Designing an antibody Fv against SCO5314

The target is the uncharacterized protein SCO5314 from Streptomyces coelicolor.

Target sequence: MHHTLIVARMAPGAAPDIAKVFAESDSGELPHLVGVNRRSLFEFGDGVYLHLIESDEDPAPTIGRLTGHPEFRQVSERLEPYVSAYDPATWRGPKDAMARCFYRWERTPAG

Starting Fv, numbered sequentially along each chain: VH: EVQLVQSGAEVKKPGASVKVSCKASGYRSTLLIMHWVRQAPGQGLEWIGGIFLGLGYTKYRRKFQGRVTMTADTSTSTVYMELSSLRSEDTAVYYCTRVRNPFTFNYPDYWGQGTLVTVSS VL: DVQVTQSPSSLSASVGDRVTITCRSSQSLSDGFGLNSLSWYLHKPGKAPQLLIYGASFRASGVPDRFSGSGSGTDFTLTISSLQPEDFATYYCLQLLSMILTFGQGTKVEIK

Folding the sequences together gives this model.
Amino acid sequence: MHHTLIVARMAPGAAPDIAKVFAESDSGELPHLVGVNRRSLFEFGDGVYLHLIESDEDPAPTIGRLTGHPEFRQVSERLEPYVSAYDPATWRGPKDAMARCFYRWERTPAG
Amino acid sequence: EVQLVQSGAEVKKPGASVKVSCKASGYRSTLLIMHWVRQAPGQGLEWIGGIFLGLGYTKYRRKFQGRVTMTADTSTSTVYMELSSLRSEDTAVYYCTRVRNPFTFNYPDYWGQGTLVTVSS
Amino acid sequence: DVQVTQSPSSLSASVGDRVTITCRSSQSLSDGFGLNSLSWYLHKPGKAPQLLIYGASFRASGVPDRFSGSGSGTDFTLTISSLQPEDFATYYCLQLLSMILTFGQGTKVEIK
């Protein structure tokens, strides 16, 4: 199971609007094209947006290929009023929104 | 649907200041990055600086540092660029432009109509 | 600082010609996912710049098929496969990283 954590800023009160964008997009083909098993969206503090993607493989190469895709572009356009770079002064591309995983522990049930 | 509308043409004398406005419609301004670009007669496009409305961050091209100030009024979705100590070489058309949200590609996608600033004695 | 160098500075061409404009960056514009932070614009006197290509190779909405972009890393190309009368203009490549915009010097495409 691969985990991708996206960190960004979100507009005040935008949680329902963002959820609607993904609810509609996730009913289509995009989650299957990217290989998403689970998507969770969190709001923290003063407008911090946290987006957890759980997938079998690293989704980054597939997301890269899909950025020109009409459905992916539509999601990006609909999110534009609500979500922006966490720190635009240092942002160079989508990878800068991805948190570095530096520790993982997982309980494995004994057989 | 997204429109950037700039203030009208200005004529200024050397040593004065000019303040150009750019009003955005069709989106929330608190999460936008707005940039200013100019073109002097016979010259190419030249970046002046940018502002992130959400945090008020500004970044200016080095040659304008100390002469340019960019500010925003989020209640009216308006960005301002003020250039001081004007010289004749500042005569140019000044454009505002919006940078597309960072989750895809980072590029200017909408442009204002341009504001001619003429500096003459 | 990223520098972007465009060539040629001008060219003369006839309607129907294939036109190629190149852009070279002093640093790689790749984001590590195979995406490149370079765009191409058309600019005519009295009008705002018009986006043609983003991400090095993706055509903007409403831009005709005759425009194509290619390249990666430091070397990029805009191609107009069959020049039309409305294509006589000045073309710019543009890079944006970390809130800094860098334009190429421009390529003026003139009617022969």

Every structure and outcome here comes from a model's prediction, and none from an experiment.

Light Phe33 rests against the target's Ala60, Pro94, Lys95 and Met98. What does light Phe33Leu do?

Result: The candidate is level with the starting design by the score, so the start remains the incumbent. Leucine keeps only target Ala60 and Pro94, which suggests the ring's extra reach is dispensable.

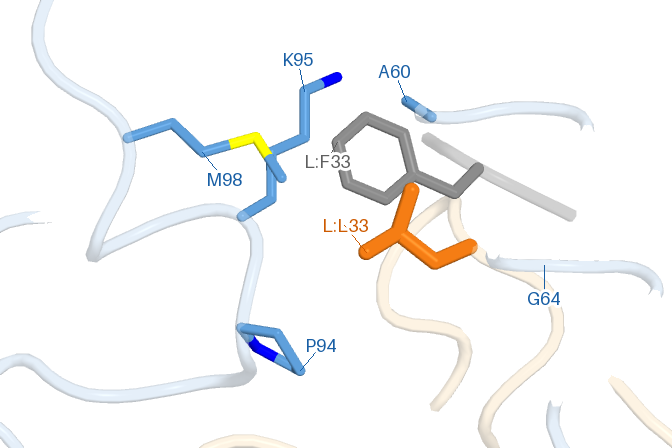
Light Phe33Leu, with the old side chain gray, the new one orange, and target residues including Ala60, Pro94 and Met98 blue. Each close-up shows one of several predicted models, with close polar atoms joined by dashes; the text counts only contacts that most of the models share.

Heavy Phe103 touches target Ile6, Ala8, Val83 and Ala97, while heavy Phe105 meets target Thr67. How do heavy Phe103Tyr and Phe105Gln fare together?

Result: By the score, the pair is far inferior and is dropped. The model cannot place this candidate reliably. Adding polar groups against a largely nonpolar surface may be costly, but neither replacement can be blamed alone.

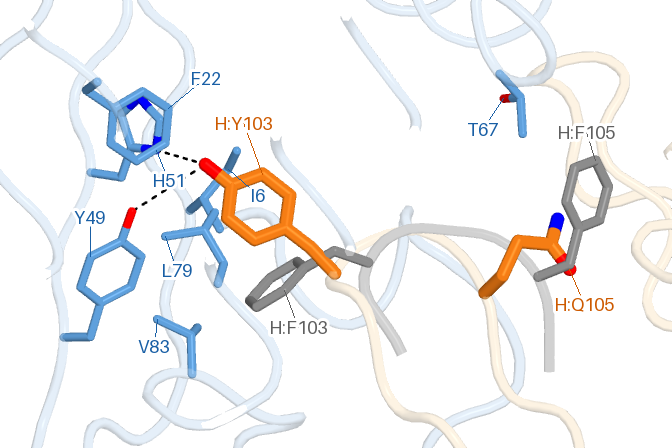
Heavy Phe103Tyr and Phe105Gln, with target Ile6, Thr67, Leu79 and Val83.

Light Asp31 only grazes target Pro94 and Lys95. What follows from light Asp31Tyr?

Result: This candidate is superior by the score and becomes the incumbent. Tyrosine lies against target Arg92 and Gly93, and its backbone hydrogen-bonds to that of target Lys95. The broad ring probably helps seat CDR-L1 on this target loop.

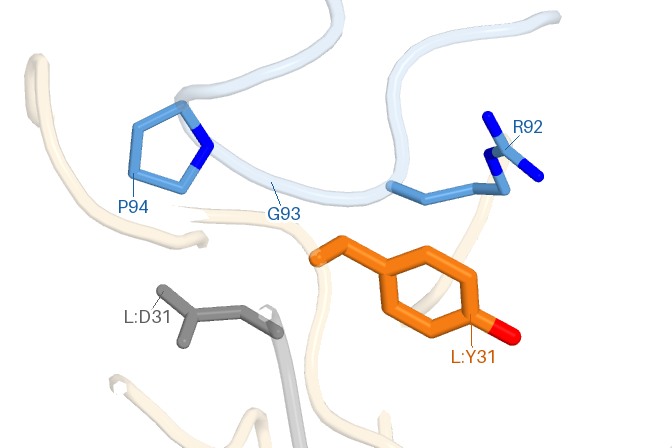
Light Asp31Tyr, with target Arg92, Gly93 and Pro94.

Light Phe33 now contacts target Ala60, Ile63, Pro94 and Met98, and light Leu97 contacts target Arg92. What if light Phe33Leu is combined with light Leu97Tyr?

Result: Slightly superior by the score, the pair is carried forward. Light Leu33 gives up target Ile63, light Tyr97 stays on target Arg92, and light Tyr31 adds packing on target Lys95 and Asp96. A ring may suit the arginine's flat charged group, though that replacement is never tested alone.

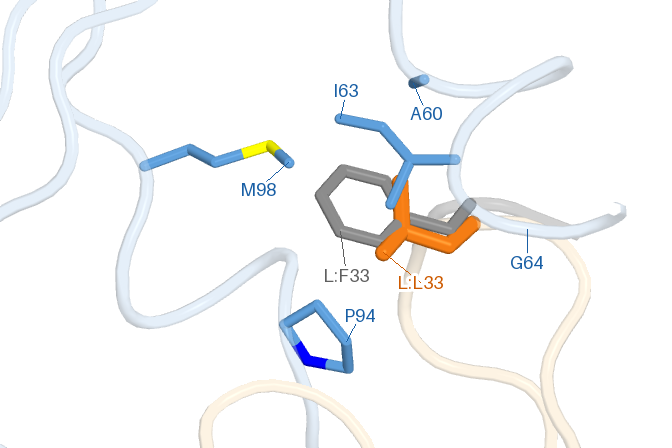
Light Phe33Leu, with target Ala60, Ile63, Pro94 and Met98.

Heavy Leu55 touches target Arg9. Light Tyr31 lies along the target's Arg92 to Asp96 stretch, light Phe58 meets its Thr67 and Gly68, and light Ser98 its Thr90 and Trp91. What comes of heavy Leu55Ile with light Tyr31Asp, Phe58Leu and Ser98Asp?

Result: The incumbent stays, as the combination is inferior by the score. Heavy Ile55 keeps target Arg9, light Asp31 retains only a backbone hydrogen bond to target Lys95, light Leu58 hardly reaches its partners, and light Asp98 shifts to target Ala89. Lost packing from the two rings is a plausible cause.

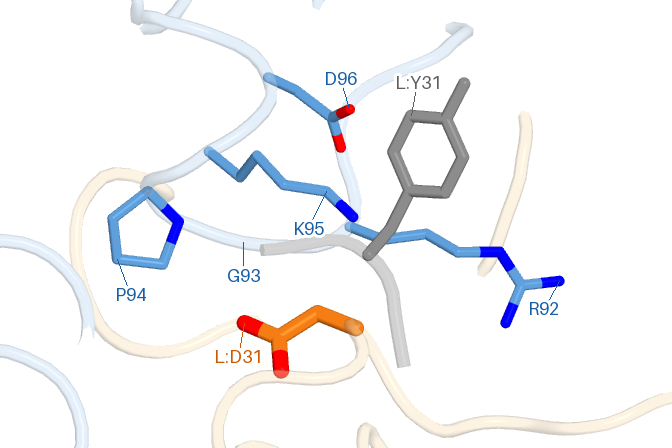
Light Tyr31Asp, with the target stretch from Arg92 to Asp96.

Light Tyr31 contacts target Arg92, Gly93, Lys95 and Asp96, with a backbone hydrogen bond to that lysine. What does light Tyr31Asp do alone?

Result: It is far inferior by the score, and tyrosine stays. Aspartate merely skims target Pro94 and Lys95, and heavy-chain contacts with target Ile6, Arg9 and Pro88 are lost too. In this incumbent, the ring seems to steady the wider interface.

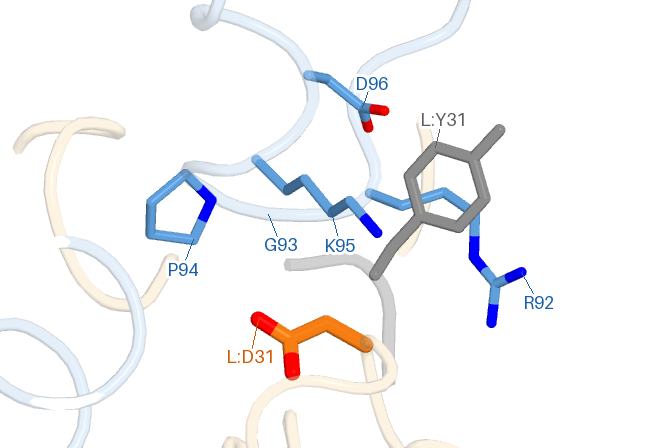
Light Tyr31Asp, with target Arg92, Gly93, Pro94, Lys95 and Asp96.

Heavy Leu55 sits on target Arg9, heavy Pro102 has no consistent partner, light Tyr31 holds the same loop, and light Ser37 brushes target Arg92. How do heavy Leu55Val and Pro102Leu fare with light Tyr31Asp and Ser37Gln?

Result: The set proves superior by the score, and all four replacements enter the incumbent. Heavy Leu102 reaches target Ser76 and Glu80, and light Gln37 reaches target Trp91, while heavy Val55 and light Asp31 make only faint contact. The two longer side chains may more than compensate for the missing tyrosine, although their contributions cannot be separated.

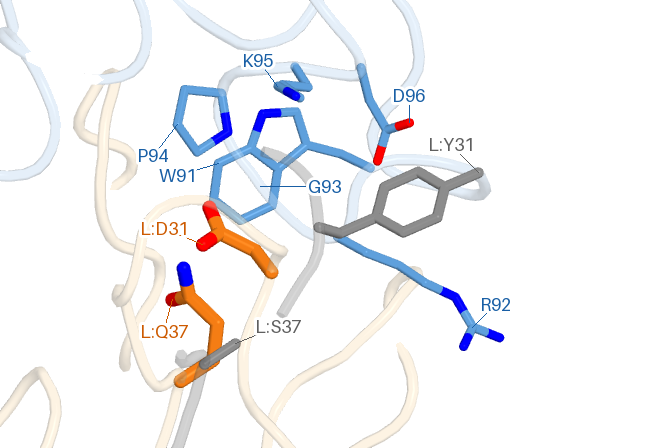
Light Tyr31Asp and Ser37Gln, with target Trp91 through Asp96.

Heavy Arg100 leans on target Glu80. What happens with heavy Arg100His?

Result: Histidine is inferior by the score and is not kept. It contacts target Glu77 instead, and heavy Leu102 also loses target Glu80. A long, positive side chain likely suits this acidic spot better than a shorter, mostly neutral one.

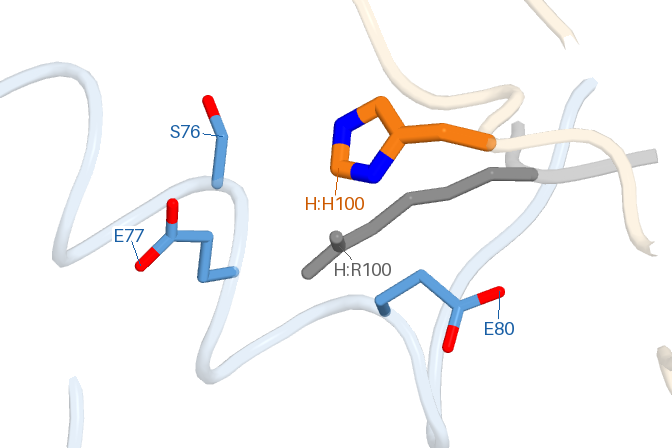
Heavy Arg100His, with target Ser76, Glu77 and Glu80.

Light Ser98 hydrogen-bonds to target Arg92 and to the backbones of target Ala89 and Trp91. What is the effect of light Ser98Val?

Result: The score is about unchanged, so serine remains. Valine keeps the backbone bond to target Trp91 and nestles against target Ala89 and Thr90, apparently trading hydrogen bonds for packing of similar worth.

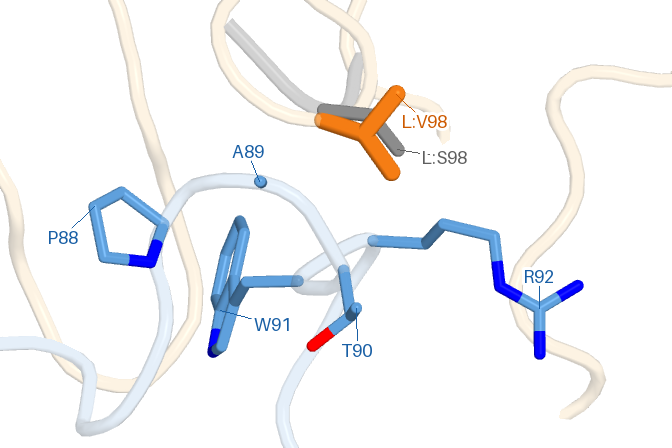
Light Ser98Val, with target Pro88 through Arg92.

Heavy Asn106 touches target Trp91. Light Leu33 meets the target's Ala60 and Lys95, light Leu35 its Gly64, Thr67 and Pro94, and light Met99 its Pro88. What about heavy Asn106Arg with light Leu33Phe, Leu35Asn and Met99Phe?

Result: The candidate roughly ties by the score and is set aside. Heavy Arg106 adds a hydrogen bond to the backbone of target Trp91, and light Phe33 spreads over more surface. Light Asn35 hydrogen-bonds to target Thr67 but loses its other partners, and light Phe99 stays on target Pro88. Gains and losses may cancel.

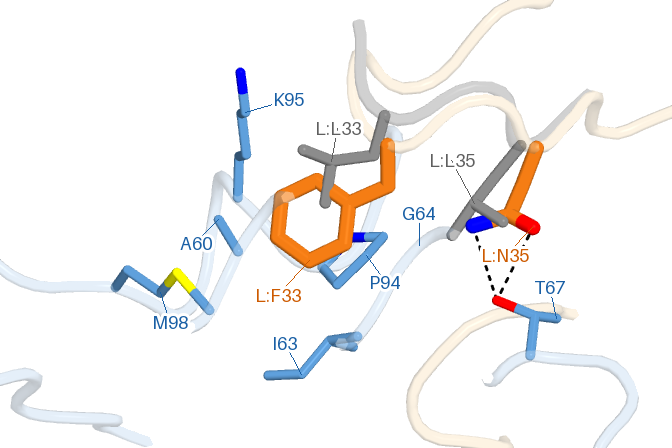
Light Leu33Phe and Leu35Asn, with target Ala60, Ile63, Thr67 and Pro94.

Light Asp31 is in loose contact with target Arg92, Gly93 and Pro94. How does light Asp31Met compare?

Result: It is inferior by the score, leaving aspartate in place. Methionine packs against target Trp91, Gly93 and Pro94, but heavy Arg100 and Leu102 lose their packing on target Glu80, and light Leu35 leaves target Pro94. Filling this space may shift the Fv away from more useful contacts.

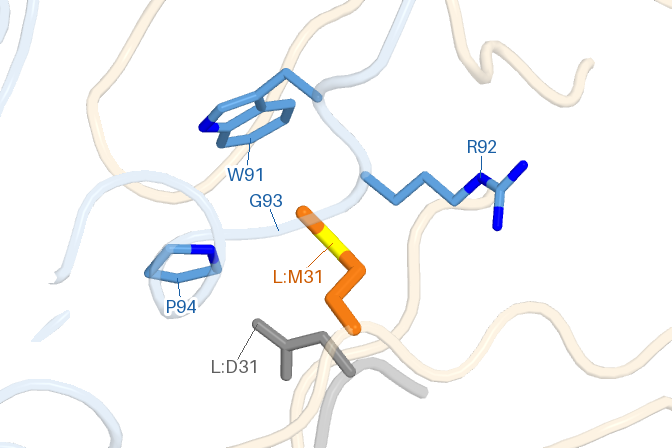
Light Asp31Met, with target Trp91, Arg92, Gly93 and Pro94.

Heavy Thr104 lies against target Thr67 and Phe72. What does heavy Thr104Phe bring?

Result: By the score the candidate is inferior, and threonine stays. The ring keeps both partners and adds target Ile63, while heavy Leu31 loses target Met10, Ala11 and Tyr82. The extra bulk perhaps lifts CDR-H1 from its patch.

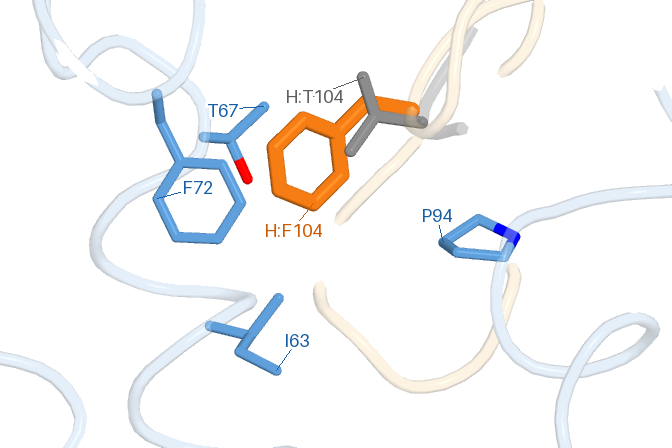
Heavy Thr104Phe, with target Ile63, Thr67 and Phe72.

Heavy Phe103 now touches target Ile6 and Pro94. Where does heavy Phe103Ile lead?

Result: The two are comparable by the score, so the incumbent stands. Isoleucine settles on target Ser76 and Leu79, with a backbone hydrogen bond to the serine. A nonpolar side chain apparently need not be aromatic to serve here.

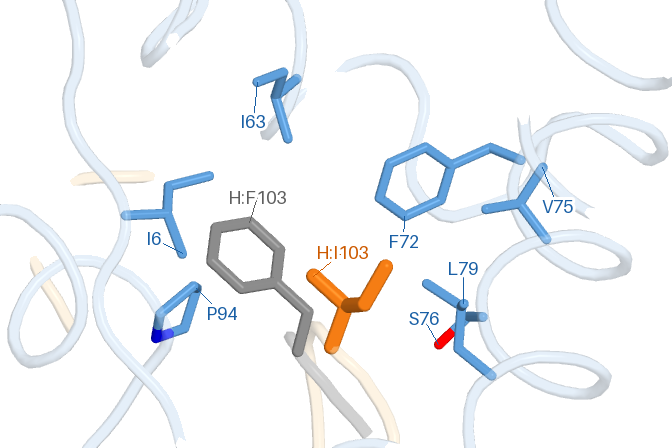
Heavy Phe103Ile, with target Ile6, Ser76, Leu79 and Pro94.

Light Ser98 still hydrogen-bonds to target Ala89, Trp91 and Arg92. How does light Ser98Asp fare?

Result: Aspartate is slightly superior by the score and joins the incumbent. It gives up target Ala89, keeps the backbone bond to target Trp91, and forms a salt bridge with target Arg92. Charge pairing probably explains the small gain. In the earlier combination, the same replacement makes no such bridge.

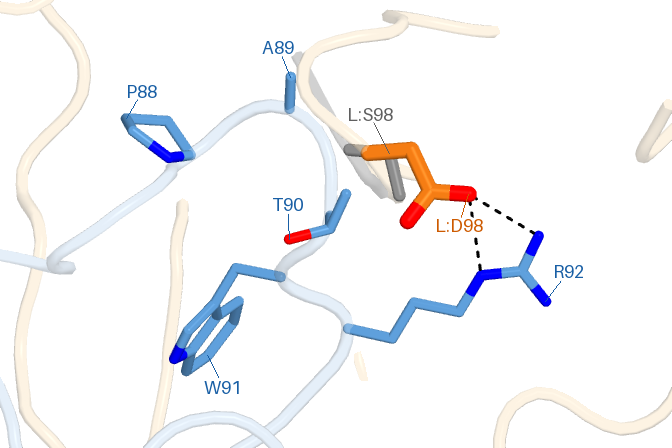
Light Ser98Asp, with target Ala89, Trp91 and Arg92.

Heavy Gly54 has no lasting contact with the target. What changes with heavy Gly54Phe?

Result: The score hardly moves, and glycine is retained. The ring reaches target Arg9 and heavy Arg28 gains a salt bridge with target Glu80, but heavy Asn101 loses contacts with target Ser84 and Ala85, possibly offsetting both.

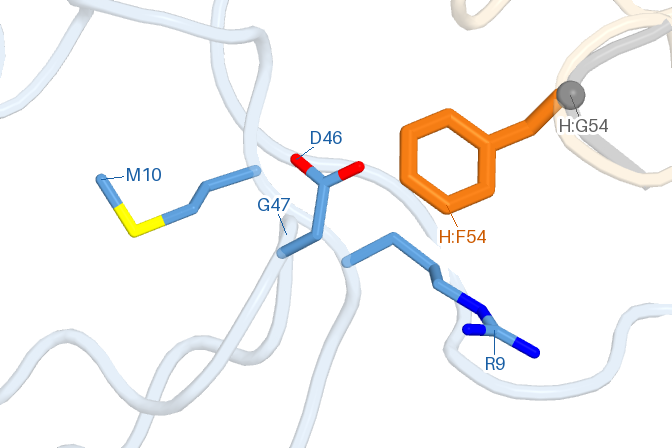
Heavy Gly54Phe, with target Arg9, Met10, Asp46 and Gly47.

The best design overall carries heavy Leu55Val and Pro102Leu with light Phe33Leu, Ser37Gln, Leu97Tyr and Ser98Asp. It is far superior to the start by the score, and its interface is predicted with moderate confidence.

Final sequence: VH: EVQLVQSGAEVKKPGASVKVSCKASGYRSTLLIMHWVRQAPGQGLEWIGGIFLGVGYTKYRRKFQGRVTMTADTSTSTVYMELSSLRSEDTAVYYCTRVRNLFTFNYPDYWGQGTLVTVSS VL: DVQVTQSPSSLSASVGDRVTITCRSSQSLSDGLGLNQLSWYLHKPGKAPQLLIYGASFRASGVPDRFSGSGSGTDFTLTISSLQPEDFATYYCLQLYDMILTFGQGTKVEIK

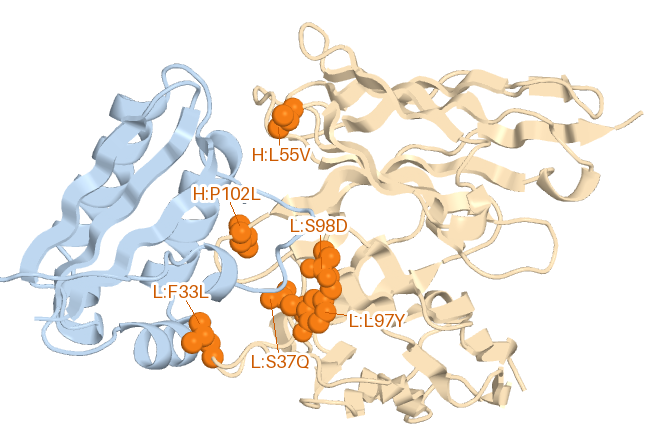
The final complex, with the target pale blue, the Fv pale orange, and side chains that differ from the start as orange spheres.

The predictions favor a binder that holds two parts of this target at once. On the target's Pro88 to Lys95 loop, they favor an acidic light 98 facing target Arg92, with its backbone bonded to target Trp91. Light Tyr97 and Gln37 contact those same residues, though each is supported only as part of a combination. At target Glu80, they favor a long, positive side chain at heavy 100, alongside the salt bridge from heavy Arg98 and packing from heavy Leu102, which also arrives in a combination.

Nonpolar residues complete the modelled interface, including heavy Leu31 near target Tyr82 and light Leu35 and Phe58 near target Thr67. Light 33 accepts leucine or phenylalanine, and heavy 103 phenylalanine or isoleucine. Light 31 depends on its surroundings: tyrosine is preferred in the earlier designs, yet the best one has aspartate. The predictions argue against methionine there, histidine at heavy 100, a bulky ring at heavy 104, and making heavy 103 and 105 more polar together. A new local contact appears worthwhile only when it outweighs what is lost elsewhere.